# Shaping a minibinder against a NO VEIN domain-containing protein

The target is a protein NO VEIN domain-containing protein from Enterobacteriaceae, possibly just one domain of it.

Target sequence: MPPDKEVGFLGEKFIYEQEVSYAIKNGIPVSEVEWVSQSDPQSPYDIKSVRITPNGKQEYFIEVKSSRSMNESNIYISSRQVKFFQENESNSLLKFVTFISNTQVDTVQEYSLKQLMNEFELSPIKFKLKKLKQ

Starting binder: YLIFVLRPKKNRRRGAEEDLTEEEREEREAQTEEIEKDEEEYYKKNPEALTADPPQFVLRMLEEYLAQEAAAQ

The two are predicted to dock like this:
């Protein structure tokens, strides 16, 4: 099995199934959990989910990042994704999934934008400039 | 337009100490290539976003990147 593309898919699948399981256990229609990145790869998040809070049901948005490395802690993210998290800070999360084998999840770490900025150093690695023509 | 790929780093003393394995390097390249592809398609479909004001932290990161590029020459 080629590992590079499949790790991302496997991580998203794992998180999606967790959210579906939560919905079933709490009587939430499964259709309210959406794996958005499968139908819209350009979305700034991967999964839309729903949680029950004291104020009722609330949508929240999940970006999934995955790694096969037990020591890998780097997270790669676009400026559009950061902008989305800034605009939706109260109901958006990044979930980092690590695998102990090709098919077995080891850990899932959850980060809000504030936690990301506190625990990670933000560094640019690539810019693309395009000349605008009039 | 700007395509920004973010690489968080916890060990500031010298992130150079972590040698990426071949698997880690391949994973990094796959994720960054997918981000670039998605960004390019997004701006093709939404050309007005090229002229929108970017968030201030993106502008600052761009300035730092360009300064690093100039110093590397």
């Amino acid at each position: 099995m080629p590992p590079d593309k499949e790790v991302g898919f496997l991580g998203e699948k794992f998180i999606y199934e967790q959210e579906v399981s939560y919905a079933i256990k709490n009587g939430i229609p499964v259709s309210e959990v959406e794996w958005v990145s499968q139908s819209d790869p350009q979305s700034p998040y991967d999964i839309k989910s729903v949680r029950i809070t004291p104020n009722g049901k609330q949508e929240y948005f999940i970006e999934v990042k995955s790694s096969r490395s037990m020591n890998e802690s780097n997270i790669y993210i676009s400026s559009r994704q950061v902008k989305f998290f800034q605009e939706n800070e109260s109901n958006s999360l990044l979930k980092f999934v690590t695998f102990i084998s090709n098919t077995q999840v080891d850990t899932v770490q959850e980060y809000s934008l504030k936690q990301l900025m506190n625990e990670f150093e933000l560094s640019p690695i690539k810019f693309k400039l395009k000349k605008l023509k009039q | 337009y700007l395509i920004f790929v973010l690489r968080p780093k916890k060990n500031r003393r010298r992130g150079a100490e972590e040698d990426l394995t071949e698997e880690e390097r391949e994973e990094r390249e796959a994720q960054t290539e997918e981000i670039e592809k998605d960004e390019e398609e997004y701006y093709k479909k939404n050309p007005e976003a090229l002229t929108a004001d970017p968030p201030q932290f993106v502008l600052r990161m761009l300035e730092e990147y360009l300064a690093q590029e100039a110093a590397a020459q």

All structures and outcomes here are computed rather than measured, so real binding may differ.

## The first strand

We begin with F4L, in the binder's first strand. The starting design has no reliable placement on the target, so we cannot say what F4 touches. According to the structural model, F4L increases binding, and this variant becomes the current lead.

The binder now docks. L4 pairs its backbone with target I77 and settles among target I77, S78, S79, L122, S123 and P124. Leucine plausibly fits this site more easily than the bulkier ring.

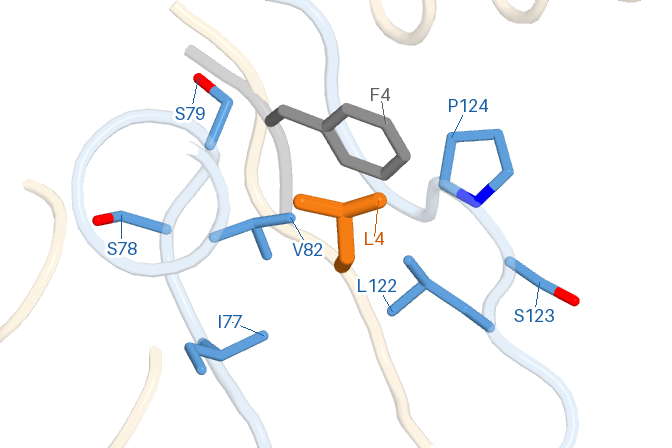
F4L near target I77, S79 and L122 to P124, with the old binder overlaid on the new pose, the old side chain gray, the new one orange and target residues blue. These views use one predicted model apiece and draw its polar contacts as dashes; a bond that most other predictions lack is treated as absent in the text.

Next comes L4F/L6I/E27D. Besides restoring phenylalanine, it replaces L6, which pairs with target I75 and lies against target L116, F120 and L122, and the first helix's E27, which hydrogen-bonds to target S67 and the R68 backbone. Carrying these substitutions, the binder is probably weaker than the current lead. It no longer docks convincingly. The return of F4 could be enough, but a β-branched side chain at 6 or a shorter acid at 27 may contribute.

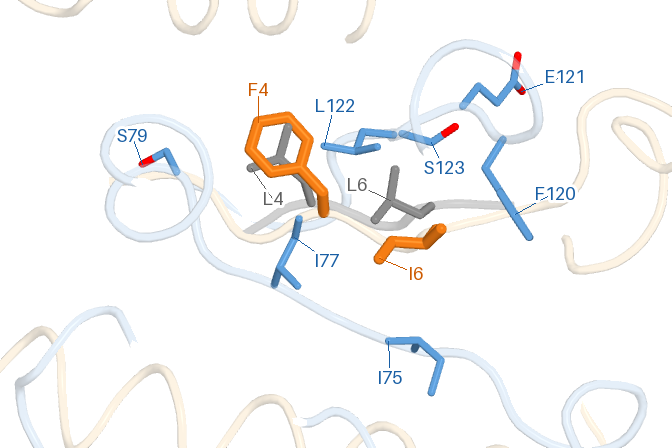
L4F and L6I beside target I75, I77, F120 and L122.

## The first helix, the loop and the strand's tip

A30R replaces an alanine in the first helix that rests against target D4. With this substitution, binding is likely to be comparable, and the lead is unchanged. R30 reaches target D4 and V7 and hydrogen-bonds to the target S66 backbone. Meanwhile, binder E27 and K45 lose their hydrogen bonds to target R68 and Q42, respectively, so gains and losses may cancel.

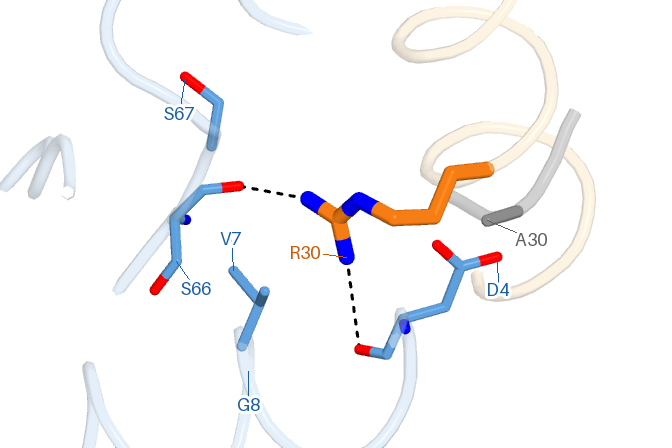
A30R with target D4, V7 and S66.

Further along that helix, E36D shortens a glutamate that lies against target K126 and forms a salt bridge with it. The model suggests that binding is unaffected, and E36 stays. Aspartate keeps the salt bridge, which may be what matters here. Binder L2 lets go of target P124, and binder L50 and T51 leave target L132, at no evident cost.

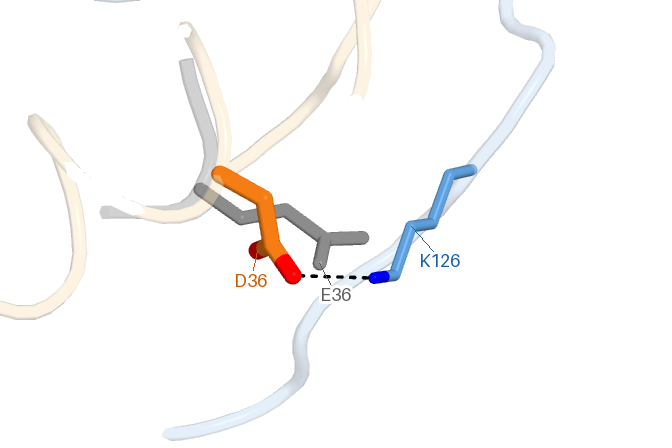
E36D next to target K126.

R28M removes the charge from a helix residue that leans on target Y76. This variant probably binds no differently from the current lead, which keeps R28. Methionine covers the same tyrosine, so in this background a long side chain seems sufficient.

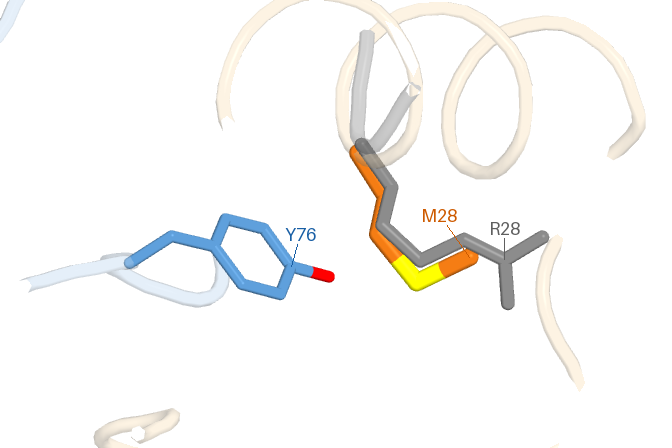
R28M alongside target Y76.

In the loop after the strand, G15L replaces a glycine that only grazes target N74. Binding is likely to remain similar, and the substitution is not kept. L15 contacts target S73 and N74, with a backbone hydrogen bond to the latter. Perhaps the added packing merely repays the loss of glycine's conformational freedom.

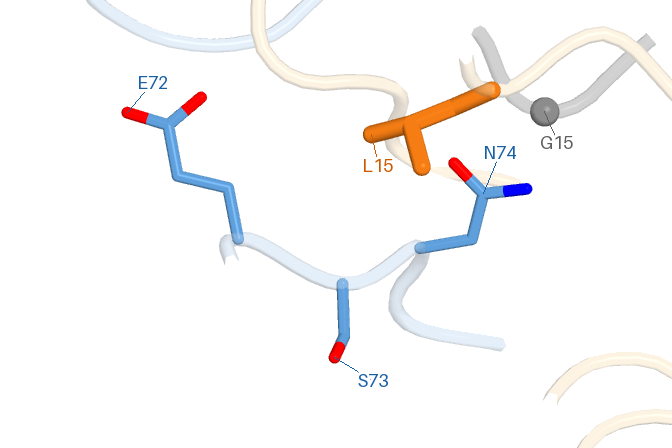
G15L near target E72, S73 and N74.

A30E returns to the alanine beside target D4, this time with an acid. The model predicts no real change in binding, so alanine remains. E30 sits near a like charge on target D4 and binder L2 loses target P124, but binder Q31 gains a hydrogen bond to the target S66 backbone. With either charge tolerated, position 30 looks permissive.

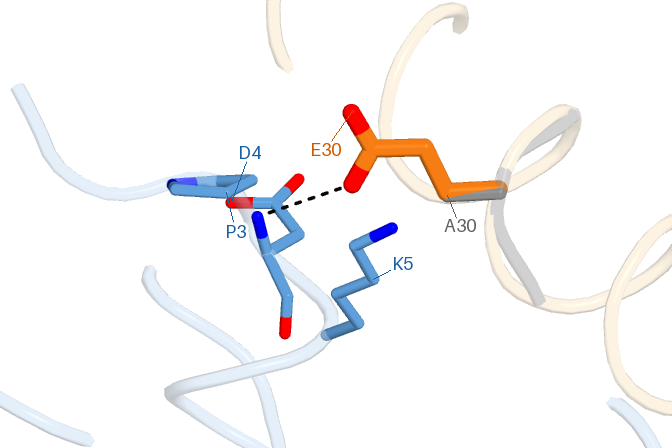
A30E with target P3, D4 and K5.

At the strand's tip, Y1R replaces a tyrosine that pairs backbones with target K128 and lies along that residue. With arginine here, the binder is probably weaker than the current lead. No dependable pose emerges. Arginine could make the same backbone bond, so I suspect the side chain: it exchanges an aromatic surface for a positive charge next to a lysine.

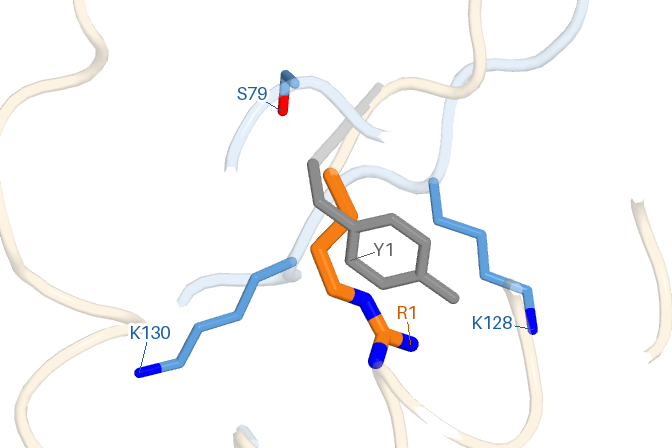
Y1R near target S79, K128 and K130.

E36F puts a ring in place of the glutamate bridging to target K126. If this substitution is made, binding is likely to be poorer. The model cannot place the binder with any certainty. Since aspartate is tolerated, losing the negative charge is a reasonable explanation, although the ring's bulk could also interfere.

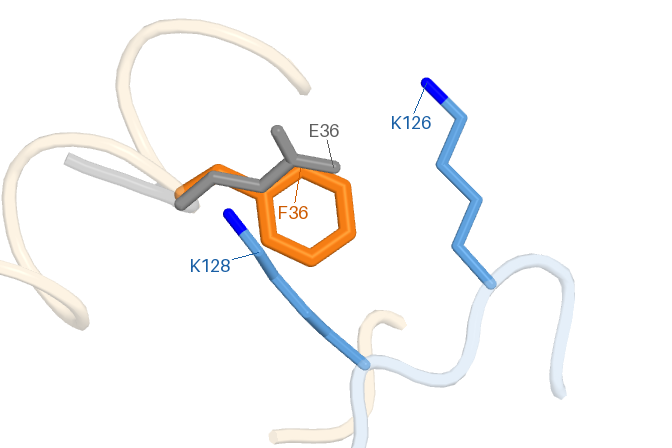
E36F beside target K126 and K128.

## Both helices and their neighbouring strand

T51A/P54D/V58D changes the second helix. T51 rests on target L132, P54 has no consistent partner, and V58 just brushes target S79. According to the model, the combination increases binding, and it becomes the current lead.

D54 forms a salt bridge with target K83 and D58 hydrogen-bonds to target S79, while A51 hardly reaches target L132. Binder M61 now meets target V82, and binder Y65 meets target S123 and P124. In exchange, binder L2 and P8 lose target P124 and E72, respectively, and binder E27 loses its bond to target R68. The acids plausibly seat this helix against a polar patch, and removing proline may help the helix itself, but no single substitution can take the credit.

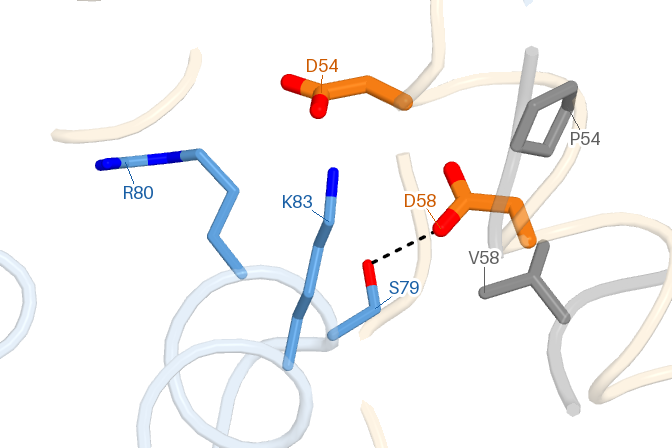
V58D and P54D with target S79, R80 and K83.

On that background, L4F/R28M/D54G alters the strand leucine beside target L122, the arginine on target Y76 and the acid paired with target K83. The resulting binder is probably weaker than the current lead.

It does still dock. F4 keeps the backbone pairing and also reaches target V82, so the ring can be accommodated, and M28 stays on target Y76. G54, however, has no lasting contact, and binder L2 stops packing against target S79. The missing salt bridge and glycine's poor helix propensity are suspects, though the other substitutions may share the blame.

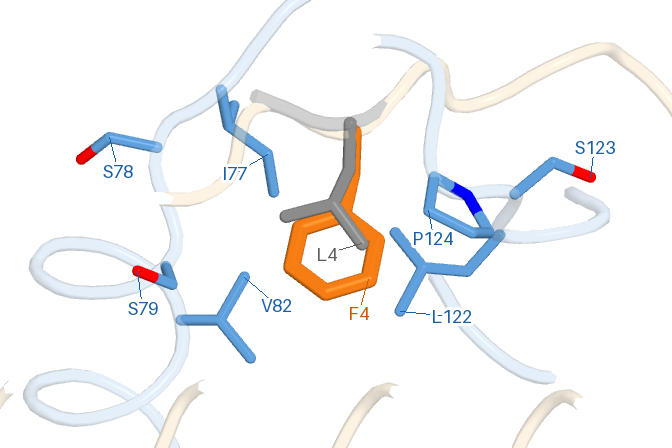
L4F among target I77, S79, V82 and L122 to P124.

E41A trims a glutamate in the first helix that makes only glancing contact with target Q42. Binding is likely to be much the same, and E41 is retained. Alanine sits against that glutamine, suggesting that the acid contributes little.

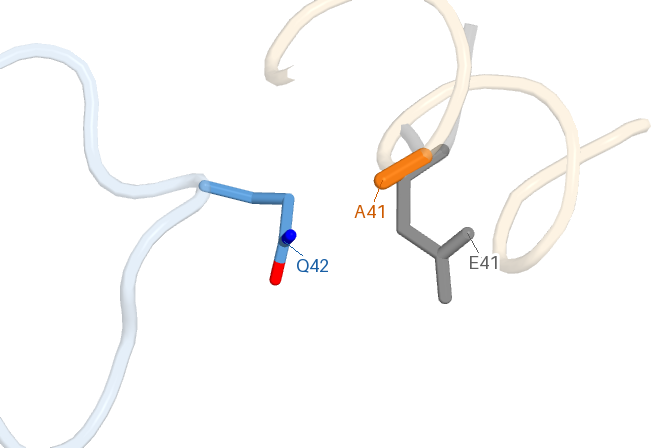
E41A next to target Q42.

E24D/A30T/E39T also lies along the first helix. E24 skims target N71 and E72, and A30 skims target D4, whereas E39 lies against target S78 and R80 and forms a salt bridge with the arginine. The model predicts decreased binding.

D24 and T30 have no stable partners, and the pose shifts. T39 hydrogen-bonds to target Y76 and contacts target I125 and F127. Binder Y1 now pairs with target F127 instead of K128, and binder L2 loses its backbone pairing with target S79. The salt bridge may have helped hold the strand in register, although E39T is not tested alone.

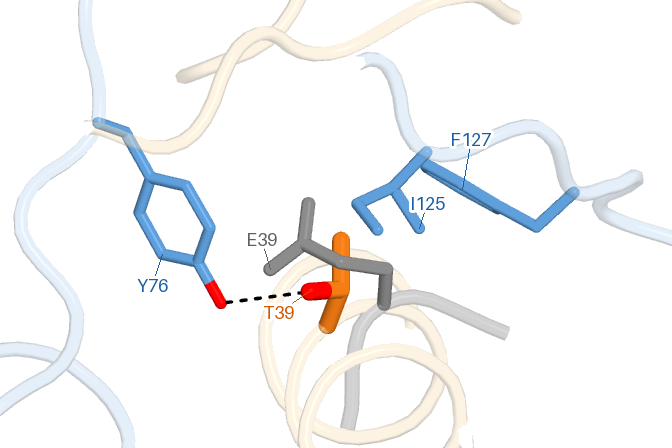
E39T with target Y76, I125 and F127, the old binder overlaid on the new pose.

A16G/L50Y/P55G combines a loop substitution with two in the second helix. L50 rests against target K130 and L132, while neither A16 nor P55 has a regular partner. Carrying these, the binder is probably far stronger, and it takes over as the current lead.

Y50 keeps leucine's partners, G55 grazes target L132, G16 still has no steady contact, and binder E27 regains its bond to the target R68 backbone. These modest changes do not explain so large a gain. Tyrosine may cover its site better, or the glycines may relieve backbone strain, but the effects cannot be separated.

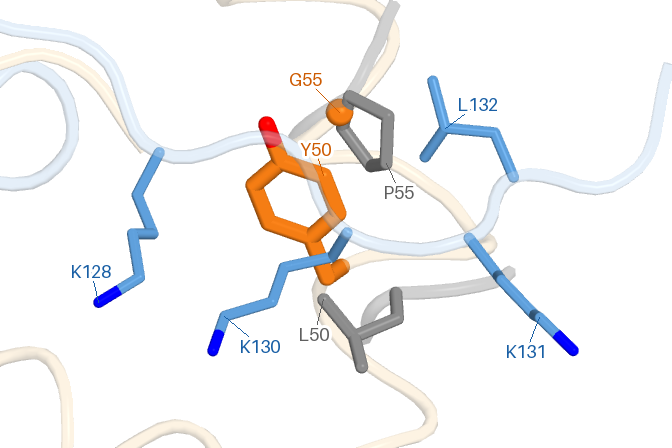
L50Y and P55G near target K128, K130, K131 and L132.

R28M is now tried on this lead, where the arginine still leans on target Y76. Here, binding is likely to be far poorer. Methionine keeps the tyrosine contact, but binder E27 loses its bond to target R68, binder E40 its salt bridge to target K130, and binder Y50 its contact with target L132. The same substitution is neutral in the earlier background, so arginine may support an arrangement particular to this lead.

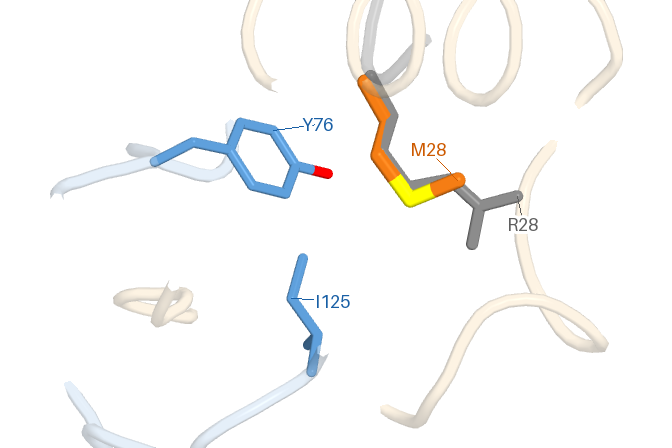
R28M with target Y76 and I125.

L4R/E27A/E34V spans the strand and first helix. L4 is tucked against target S78, S79 and L122 to P124. E27 hydrogen-bonds to target S67 and R68, despite the like charge of target D4 nearby, and E34 has no consistent partner. According to the model, binding decreases sharply. No credible docking remains. Pushing a charge into the leucine's site is the likeliest cause, though the loss of E27's hydrogen bonds and valine's low helix propensity could add to it.

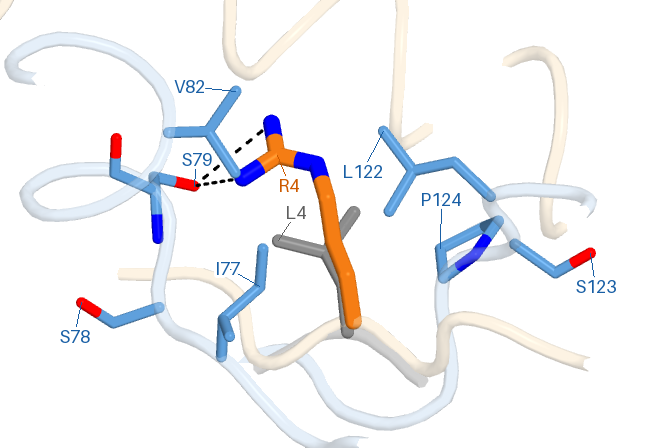
L4R among target I77, S79, V82 and L122 to P124.

## The interface as a whole

The best design overall carries F4L/A16G/L50Y/T51A/P54D/P55G/V58D and is predicted to bind far better than the start.

Final binder: YLILVLRPKKNRRRGGEEDLTEEEREEREAQTEEIEKDEEEYYKKNPEAYAADDGQFDLRMLEEYLAQEAAAQ

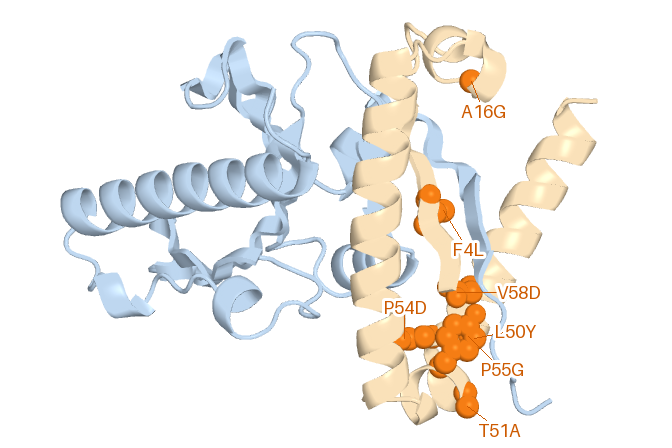
The whole final complex, with the target pale blue, the binder pale orange and side chains that differ from the start as orange spheres.

The predictions favor a binder whose strand, residues 1 to 7, pairs its backbone with two target segments, I75 to S79 and E121 to K128. Tyrosine suits binder position 1, and leucines at 4 and 6 suit the largely hydrophobic surface around target L122.

In the binder's first helix, they favor E27 hydrogen-bonding to target S67, R28 against target Y76, and acids facing the target's basic residues: either acid at 36 for K126, and glutamate at 39 for R80. In the second helix, the favored substitutions come as sets: aspartates at 54 and 58, facing target K83 and S79, together with A51; and Y50, on target K130 and L132, together with G55 and the loop's G16.

The modelled results argue against arginine at binder position 1 and phenylalanine at 36, and less directly against a ring or positive charge at 4 or removing the acids at 39 and 54. Binder positions 15, 30 and 41 accept the single substitutions tried without predicted benefit. Such tolerance deserves rechecking whenever the lead changes, as R28M shows.